The target is a nuclear transport factor 2 family protein from Actinomycetes.

Target sequence: MSDTEITEVSASVLTGLSGLPSRLVDTVNRSEIEDLISRHYLSPDERRVDDGWLTSVYTEDFVIVLPHGTYEGYDGMREALENASSIFEASHHLVSNHVIDLKGGSASIRSVLIATHLADAEAPAQAYTTGAIYRFEALYTADGWRLARAEFDGVWTAGEPPFETTNP

Starting minibinder sequence: MSQSERAKVLAELAKLMFKYQKIRKSSGLSSEEKERELAEIKKEINRLLKENNITLREVYQFIESPV

The predicted pose of the binder on its target:
Amino acid sequence: MSDTEITEVSASVLTGLSGLPSRLVDTVNRSEIEDLISRHYLSPDERRVDDGWLTSVYTEDFVIVLPHGTYEGYDGMREALENASSIFEASHHLVSNHVIDLKGGSASIRSVLIATHLADAEAPAQAYTTGAIYRFEALYTADGWRLARAEFDGVWTAGEPPFETTNP
Amino acid sequence: MSQSERAKVLAELAKLMFKYQKIRKSSGLSSEEKERELAEIKKEINRLLKENNITLREVYQFIESPV
């Protein structure tokens, strides 16, 4: 291979890097969206919920839809998490199997969730576990990807009910 | 009642229900102590359900729907 051919190949490779193929851009976007979803679940499990985390993960008008109600914005998300943390001493969310549909500056995501909650951290045999499908919408903002919507869809629950209906 | 107020009552009910479970499964209390404490918690659970027009199923749904 001549020196000219080597130089031309090198210049072509460098030019290609500045204009990443659309599939590489899509891969980066998918990875960043998955990281957002991980951050959504991990920080609350670590009890690390603050304004920095909220603004790094969610849009200002974020909405989460739960069977008992809809929570809006940073204040709504904080309220939902405070209610949950008042009940449970520990929680562990495992999220996986993300199906991501990219549409320009937005994405729709479906994910599998298995969440285990302990009202008593000293009694792991009494864990309350929920299996669910979570649906997310994400938007590409000036500061990067952010979650704009989440919706819970319960599939199954395991664990002894803490209070029996036969005791009215 | 606003959604926010209702959610706080649901969370209080859930806490009481898990406290009920903890006492019922405790090995450190006499049968009489358990009965007395469980009766007090049950009374409070029933009061909150009635006063706020909340069903036990609604509390279970709240517990089962992790953020």

Every structure and binding outcome here comes from computation, not from experiment.

## Mutant L56V

Leu56, in the binder's third helix, rests against the target's Phe163 and Thr165, and L56V shortens it. The predicted verdict is that binding holds steady, so the starting design remains the running best. Valine gives up Thr165 but still reaches Phe163, which suggests that the threonine contact is dispensable.

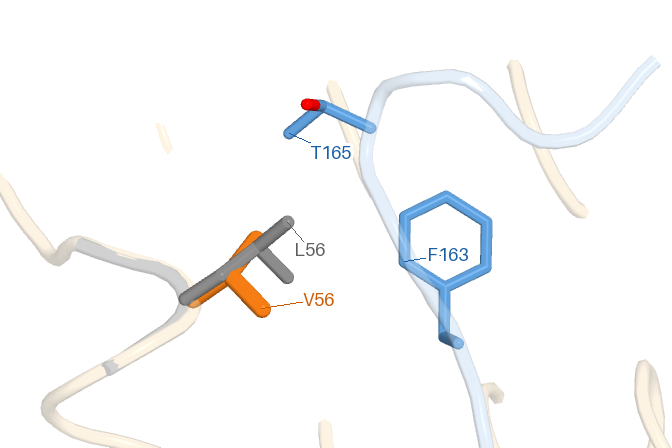
L56V, with the old side chain in gray, the new one in orange and the target's Phe163 and Thr165 in blue. Throughout, dashed lines are the polar contacts of just the one model drawn; a bond that most other predictions lack is treated as absent in the text.

## Mutant N46Y

N46Y replaces an asparagine in the binder's second helix that has no lasting contact with the target. What it does to modelled binding is improve it, and this mutant becomes the running best.

Tyr46 lies against the target's Phe163, Glu164 and Pro168 and hydrogen-bonds to Glu164. That glutamate also gains a salt bridge with the binder's Lys42 and contact with its Leu56, while the binder's Arg24 bonds to the target backbone at Pro162. Tyrosine probably suits this loop because it spans a gap that asparagine cannot, offering both a flat packing surface and a polar tip.

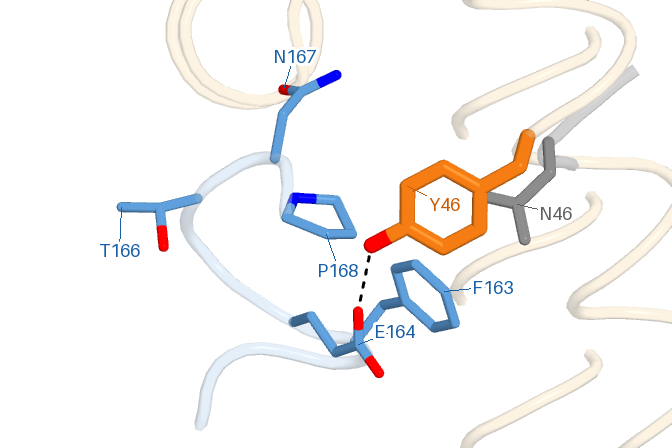
N46Y beside the target's Phe163, Glu164 and Pro168.

## Mutant S65V

Ser65, in the binder's tail, touches the target's Pro67 and Phe152. Applied here, S65V is predicted to be neutral for binding, and it is not kept. Valine holds both contacts and adds a backbone hydrogen bond to the target's His68. The binder's neighbouring Pro66 exchanges some partners, so gains and losses may cancel.

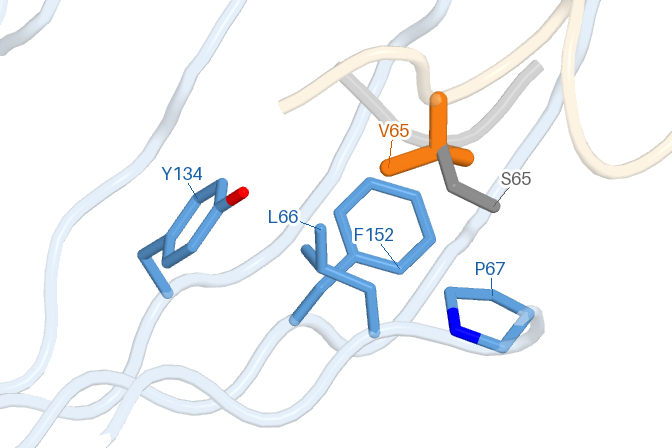
S65V with the target's Leu66, Pro67, Tyr134 and Phe152.

## Mutant I45V

I45V trims a second-helix isoleucine that leans on the target's Phe163. Computed affinity shows no real departure from the running best, and isoleucine stays. Valine meets the same ring, so the missing carbon appears to contribute little.

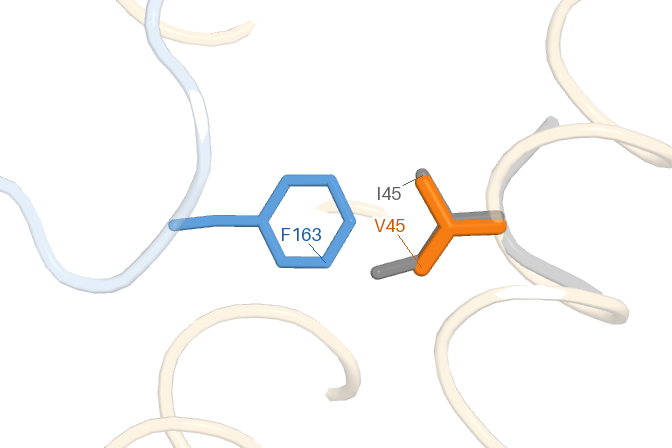
I45V next to the target's Phe163.

## Mutant Y60W

The binder's Tyr60, in the third helix, contacts the target's Pro161, Pro162, Glu164 and Thr165 and hydrogen-bonds to the backbone of Phe163 and Glu164. On this target, Y60W is a predicted impairment, and it is dropped.

Tryptophan keeps much of the packing and reaches the target's Tyr128, but the backbone bonds vanish, and the binder's Ile63 and Glu64 lose their packing against Tyr128. A larger ring seems a poor substitute for a well-placed hydroxyl.

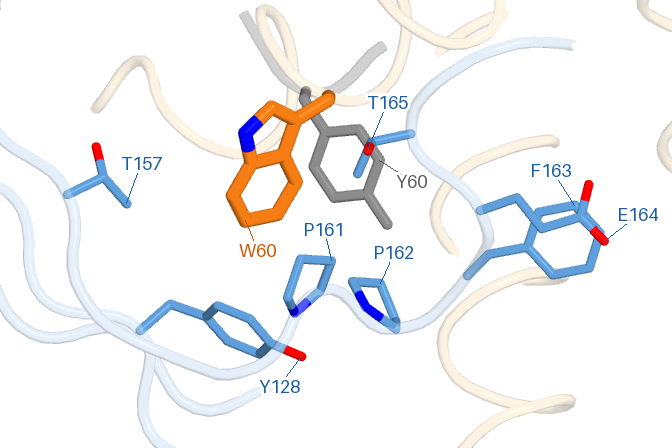
Y60W with the target's Tyr128 and its loop from Pro161 to Thr165.

## Mutant K22R

Lys22, in the binder's first helix, only grazes the target's Asp120. What K22R does to predicted binding is essentially nothing, and lysine is retained. Arginine merely brushes the target's Ala119 and Asp120, so the shape of the positive group probably matters little at this edge.

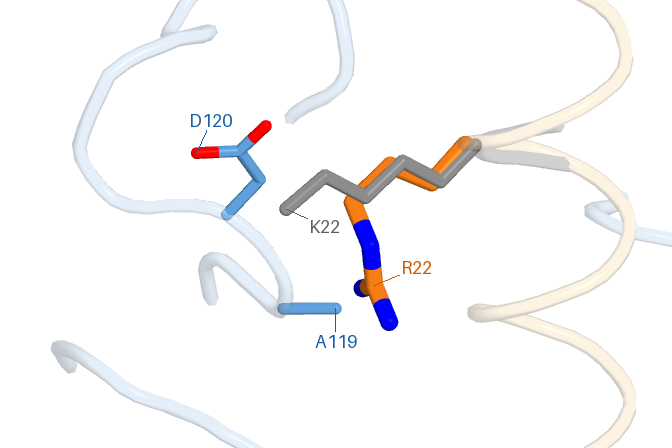
K22R near the target's Ala119 and Asp120.

## Mutant Q21G

Q21G removes a first-helix side chain that sits against the target's Pro162. In this binder the change is expected to be neutral for binding, and it is not adopted. Gly21 forms a backbone-to-backbone hydrogen bond with Pro162, while the binder's Arg24 shifts its bond to the target's Pro161 and its Lys22 pairs with the target's Asp120. These polar contacts may offset the lost packing.

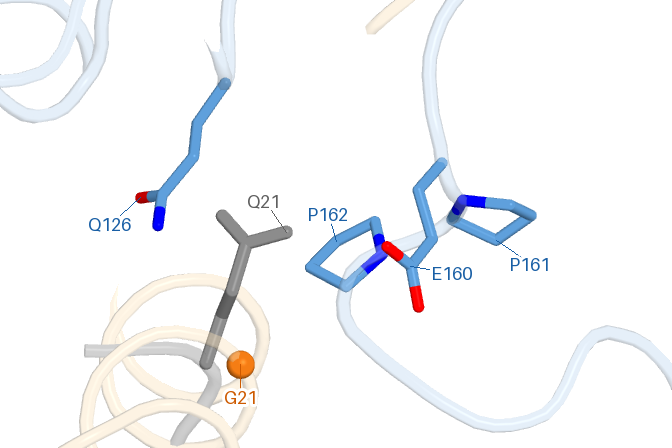
Q21G with the target's Gln126, Glu160, Pro161 and Pro162.

## Mutant A7M

A7M lengthens a first-helix alanine that lies just within reach of the target's His68, Tyr71 and Asn83. Modelled affinity is level with the running best, which keeps alanine. Methionine extends along the target from His68 to Tyr71, while the binder's Val67 loses touch with the target's Leu81. The contacts do not make clear why the broader packing brings no benefit.

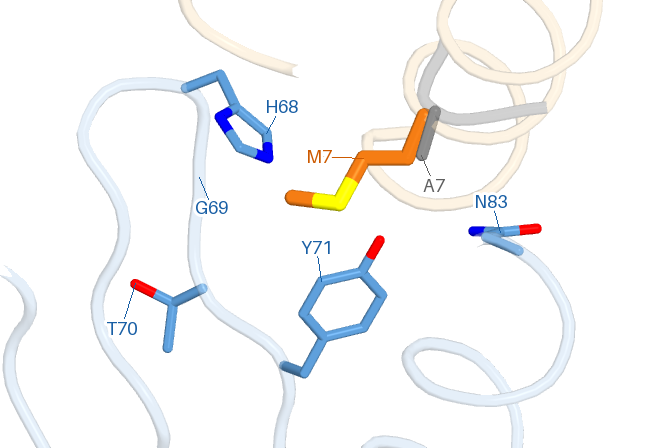
A7M beside the target's His68, Gly69, Thr70, Tyr71 and Asn83.

## Mutant K42Y

The binder's Lys42, in the second helix, lies along the target's Phe163 and forms a salt bridge with Glu164. Against this target, K42Y is predicted to impair binding, so lysine stays.

Tyrosine preserves the Phe163 contact but cannot supply the charge. The binder's Tyr46 also loses its hold on Glu164, and its Arg24 no longer bonds to the target's Pro162. The salt bridge may therefore help position the loop for other binder residues.

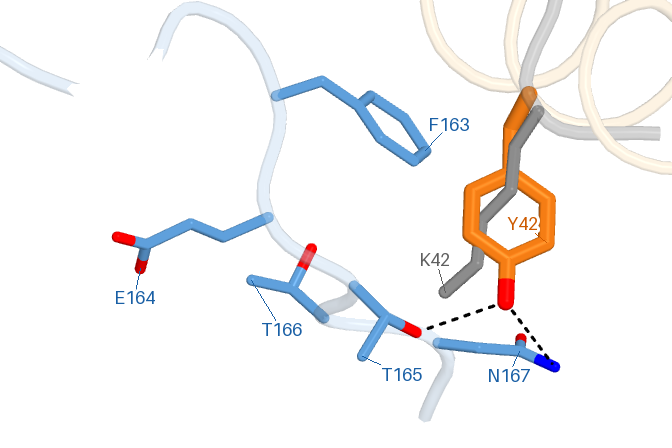
K42Y with the target's loop from Phe163 to Asn167.

## Mutant S65G

S65G strips the side chain from the tail serine that meets the target's Pro67 and Phe152. The computed verdict is steady binding, and the running best stands. Glycine only skims those residues, while the binder's Glu64 picks up Phe152. Since glycine, serine and valine fare alike, this side chain seems to carry little of the interface.

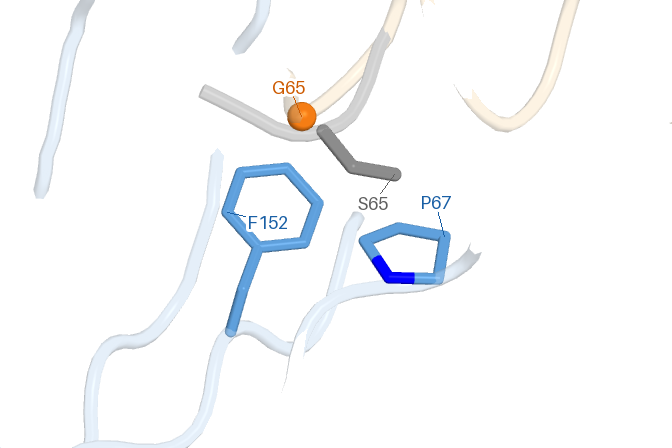
S65G near the target's Pro67 and Phe152.

## Mutant V67L

The binder ends in Val67, which nestles against the target's Met77, Ala80 and Leu81 and bonds through its backbone to His40 and Tyr134. Relative to the running best, V67L does almost nothing to predicted binding and is set aside. Leucine retains Met77, Leu81 and the Tyr134 bond, which suggests that either aliphatic residue serves this nonpolar patch.

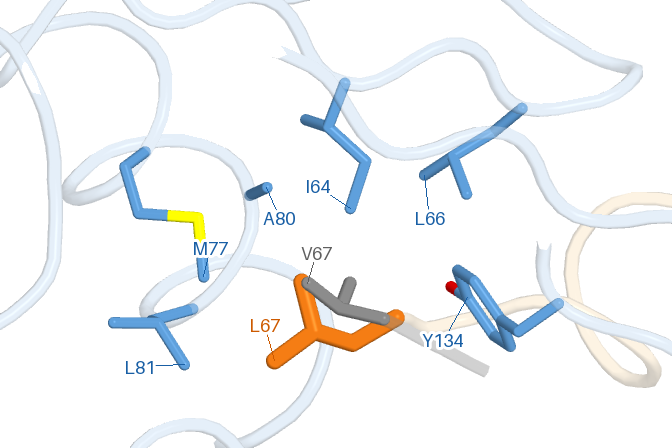
V67L among the target's Met77, Ala80, Leu81 and Tyr134.

## Mutant A11Y

Ala11, in the binder's first helix, sits against the target's Ile87. Applied to this binder, A11Y is predicted to be highly detrimental to binding, and it is discarded.

Tyrosine still touches Ile87 and adds hydrogen bonds to the target's Tyr71 and Asn83. However, the binder's Gln3 loses the target's Gly69 and Thr70, and its Ser4 loses a bond to the target's Glu79. The bulky ring probably disturbs the seating of the helix, at a cost the new bonds cannot repay.

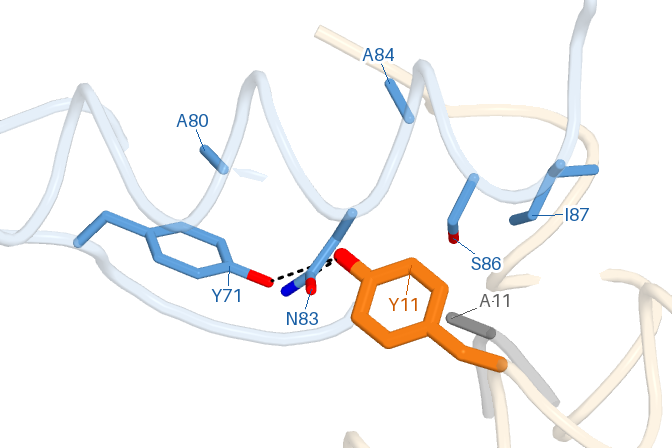
A11Y with the target's Tyr71, Asn83 and Ile87.

## Mutant M17N

M17N puts a short amide in place of a first-helix methionine that presses on the target's Pro162 and Phe163. Predicted affinity declines steeply from the running best, and methionine remains.

Asparagine bonds to the backbone of Phe163 but loses the packing, and the binder's Phe18 and Gln21 also part from Pro162. The proline and phenyl rings apparently need a nonpolar partner more than another hydrogen bond.

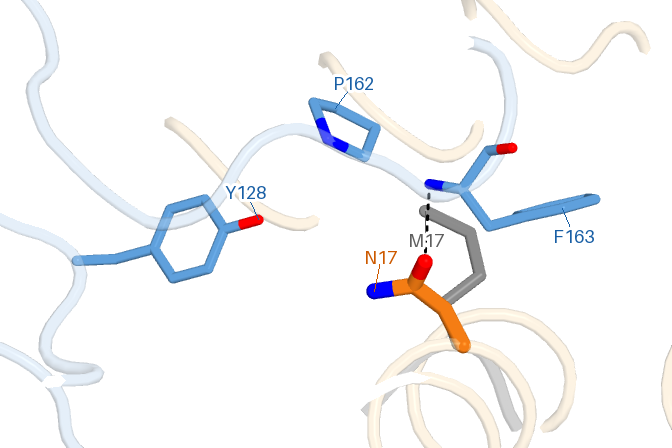
M17N beside the target's Tyr128, Pro162 and Phe163.

## Mutant L10R

Leu10, in the binder's first helix, makes only glancing contact with the target's His68. On this target, L10R is a large predicted impairment and is not carried forward. The mutant cannot be placed reliably on the target, so there are no new contacts to interpret. One possibility is that a long, charged side chain disrupts the packing of the binder's own helices.

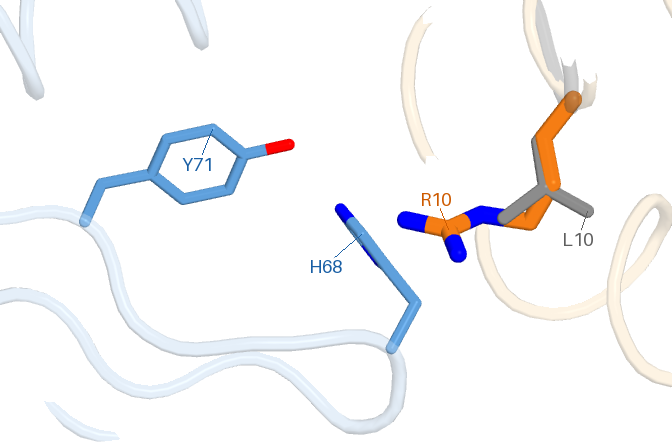
L10R laid onto the earlier design's pose, with the target's His68 and Tyr71.

## Mutant F62M

F62M exchanges a third-helix phenylalanine, in contact with the target's His68 and Ile87, for a flexible nonpolar chain. The predicted verdict is improved binding, and the change joins N46Y in the running best.

Methionine keeps the same partners, and the differences appear around it. The binder's Ala7 now meets the target's Tyr71, and the backbone of its Ser65 bonds to His68. Its Pro66 gains the target's Ala84 while losing Ala115, Thr130 and a bond to Tyr134. A pliable side chain may let the neighbours settle more comfortably, though similar tail shifts in S65V bring no gain.

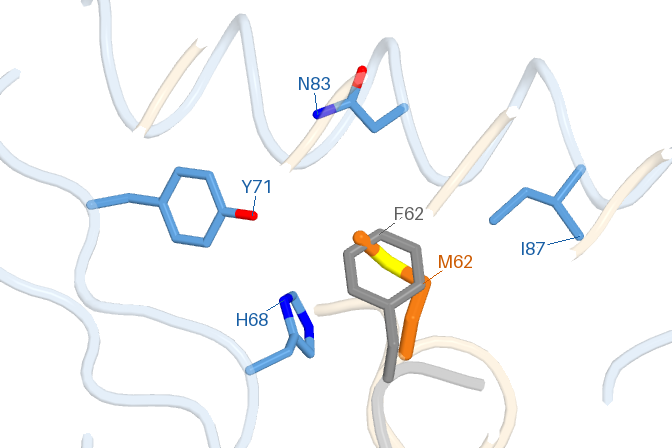
F62M with the target's His68, Tyr71, Asn83 and Ile87.

## Mutant L10V

L10V shortens the first-helix leucine at the fringe of the target's His68. Its effect on computed binding is essentially nil, and leucine is kept. Valine makes no persistent contact with the target. Taken with L10R, this suggests that the position needs nonpolar character more than direct contact.

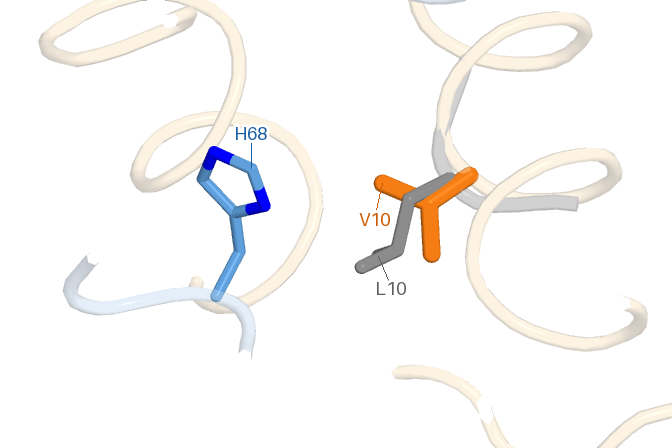
L10V near the target's His68.

## Mutant F18R

The binder's Phe18, in the first helix, lies among the target's Ile87, Phe88, Ala119 and Pro162. Applied here, F18R is predicted to be severely detrimental to binding, and it is rejected.

Arginine retains only Ala119. The binder's Arg24 also loses its bond to Pro162, and its Lys42 and Tyr46 lose their salt bridge and packing, respectively, with the target's Glu164. The phenyl ring probably ties separate nonpolar parts of the target together in a way that a charged group cannot.

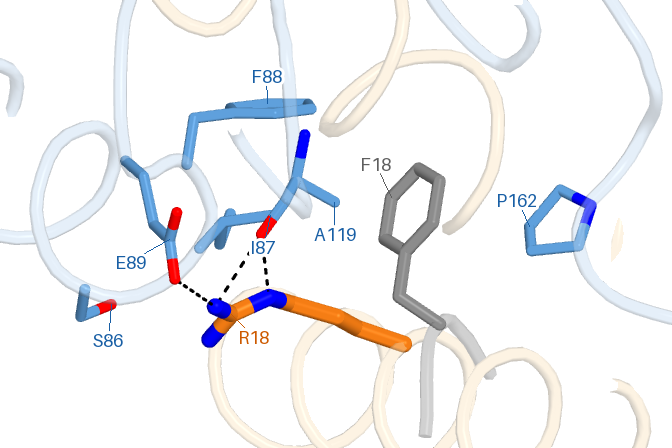
F18R among the target's Ile87, Phe88, Ala119 and Pro162.

## What the target wants

The best design overall carries N46Y and F62M. It is predicted to bind far better than the starting design, and its interface is modelled with confidence.

Final sequence: MSQSERAKVLAELAKLMFKYQKIRKSSGLSSEEKERELAEIKKEIYRLLKENNITLREVYQMIESPV

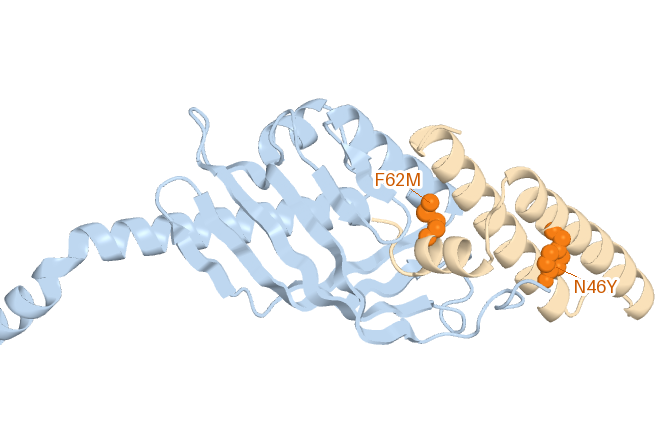
The final complex, with the target in pale blue, the binder in pale orange and the binder's Tyr46 and Met62 side chains as orange spheres.

The predictions favor a binder that grips the target's loop from Glu160 to Pro168. Nonpolar side chains at binder positions 17 and 18, here methionine and phenylalanine, cover the rings of that loop. Tyrosine at 60 bonds to its backbone, while lysine at 42 and tyrosine at 46 together hold Glu164. Beside the target's Ile87, the predictions favor a small residue at binder position 11 and methionine over phenylalanine at 62. Position 10 accepts either leucine or valine.

Binder positions 7, 21, 22, 45, 56, 65 and 67 tolerate the changes tried, without predicted gain. The predictions argue against arginine at 10 or 18, a bulky ring at 11, a short polar residue at 17, and giving up the charge at 42 or the hydroxyl at 60, even when the replacement makes new contacts of its own.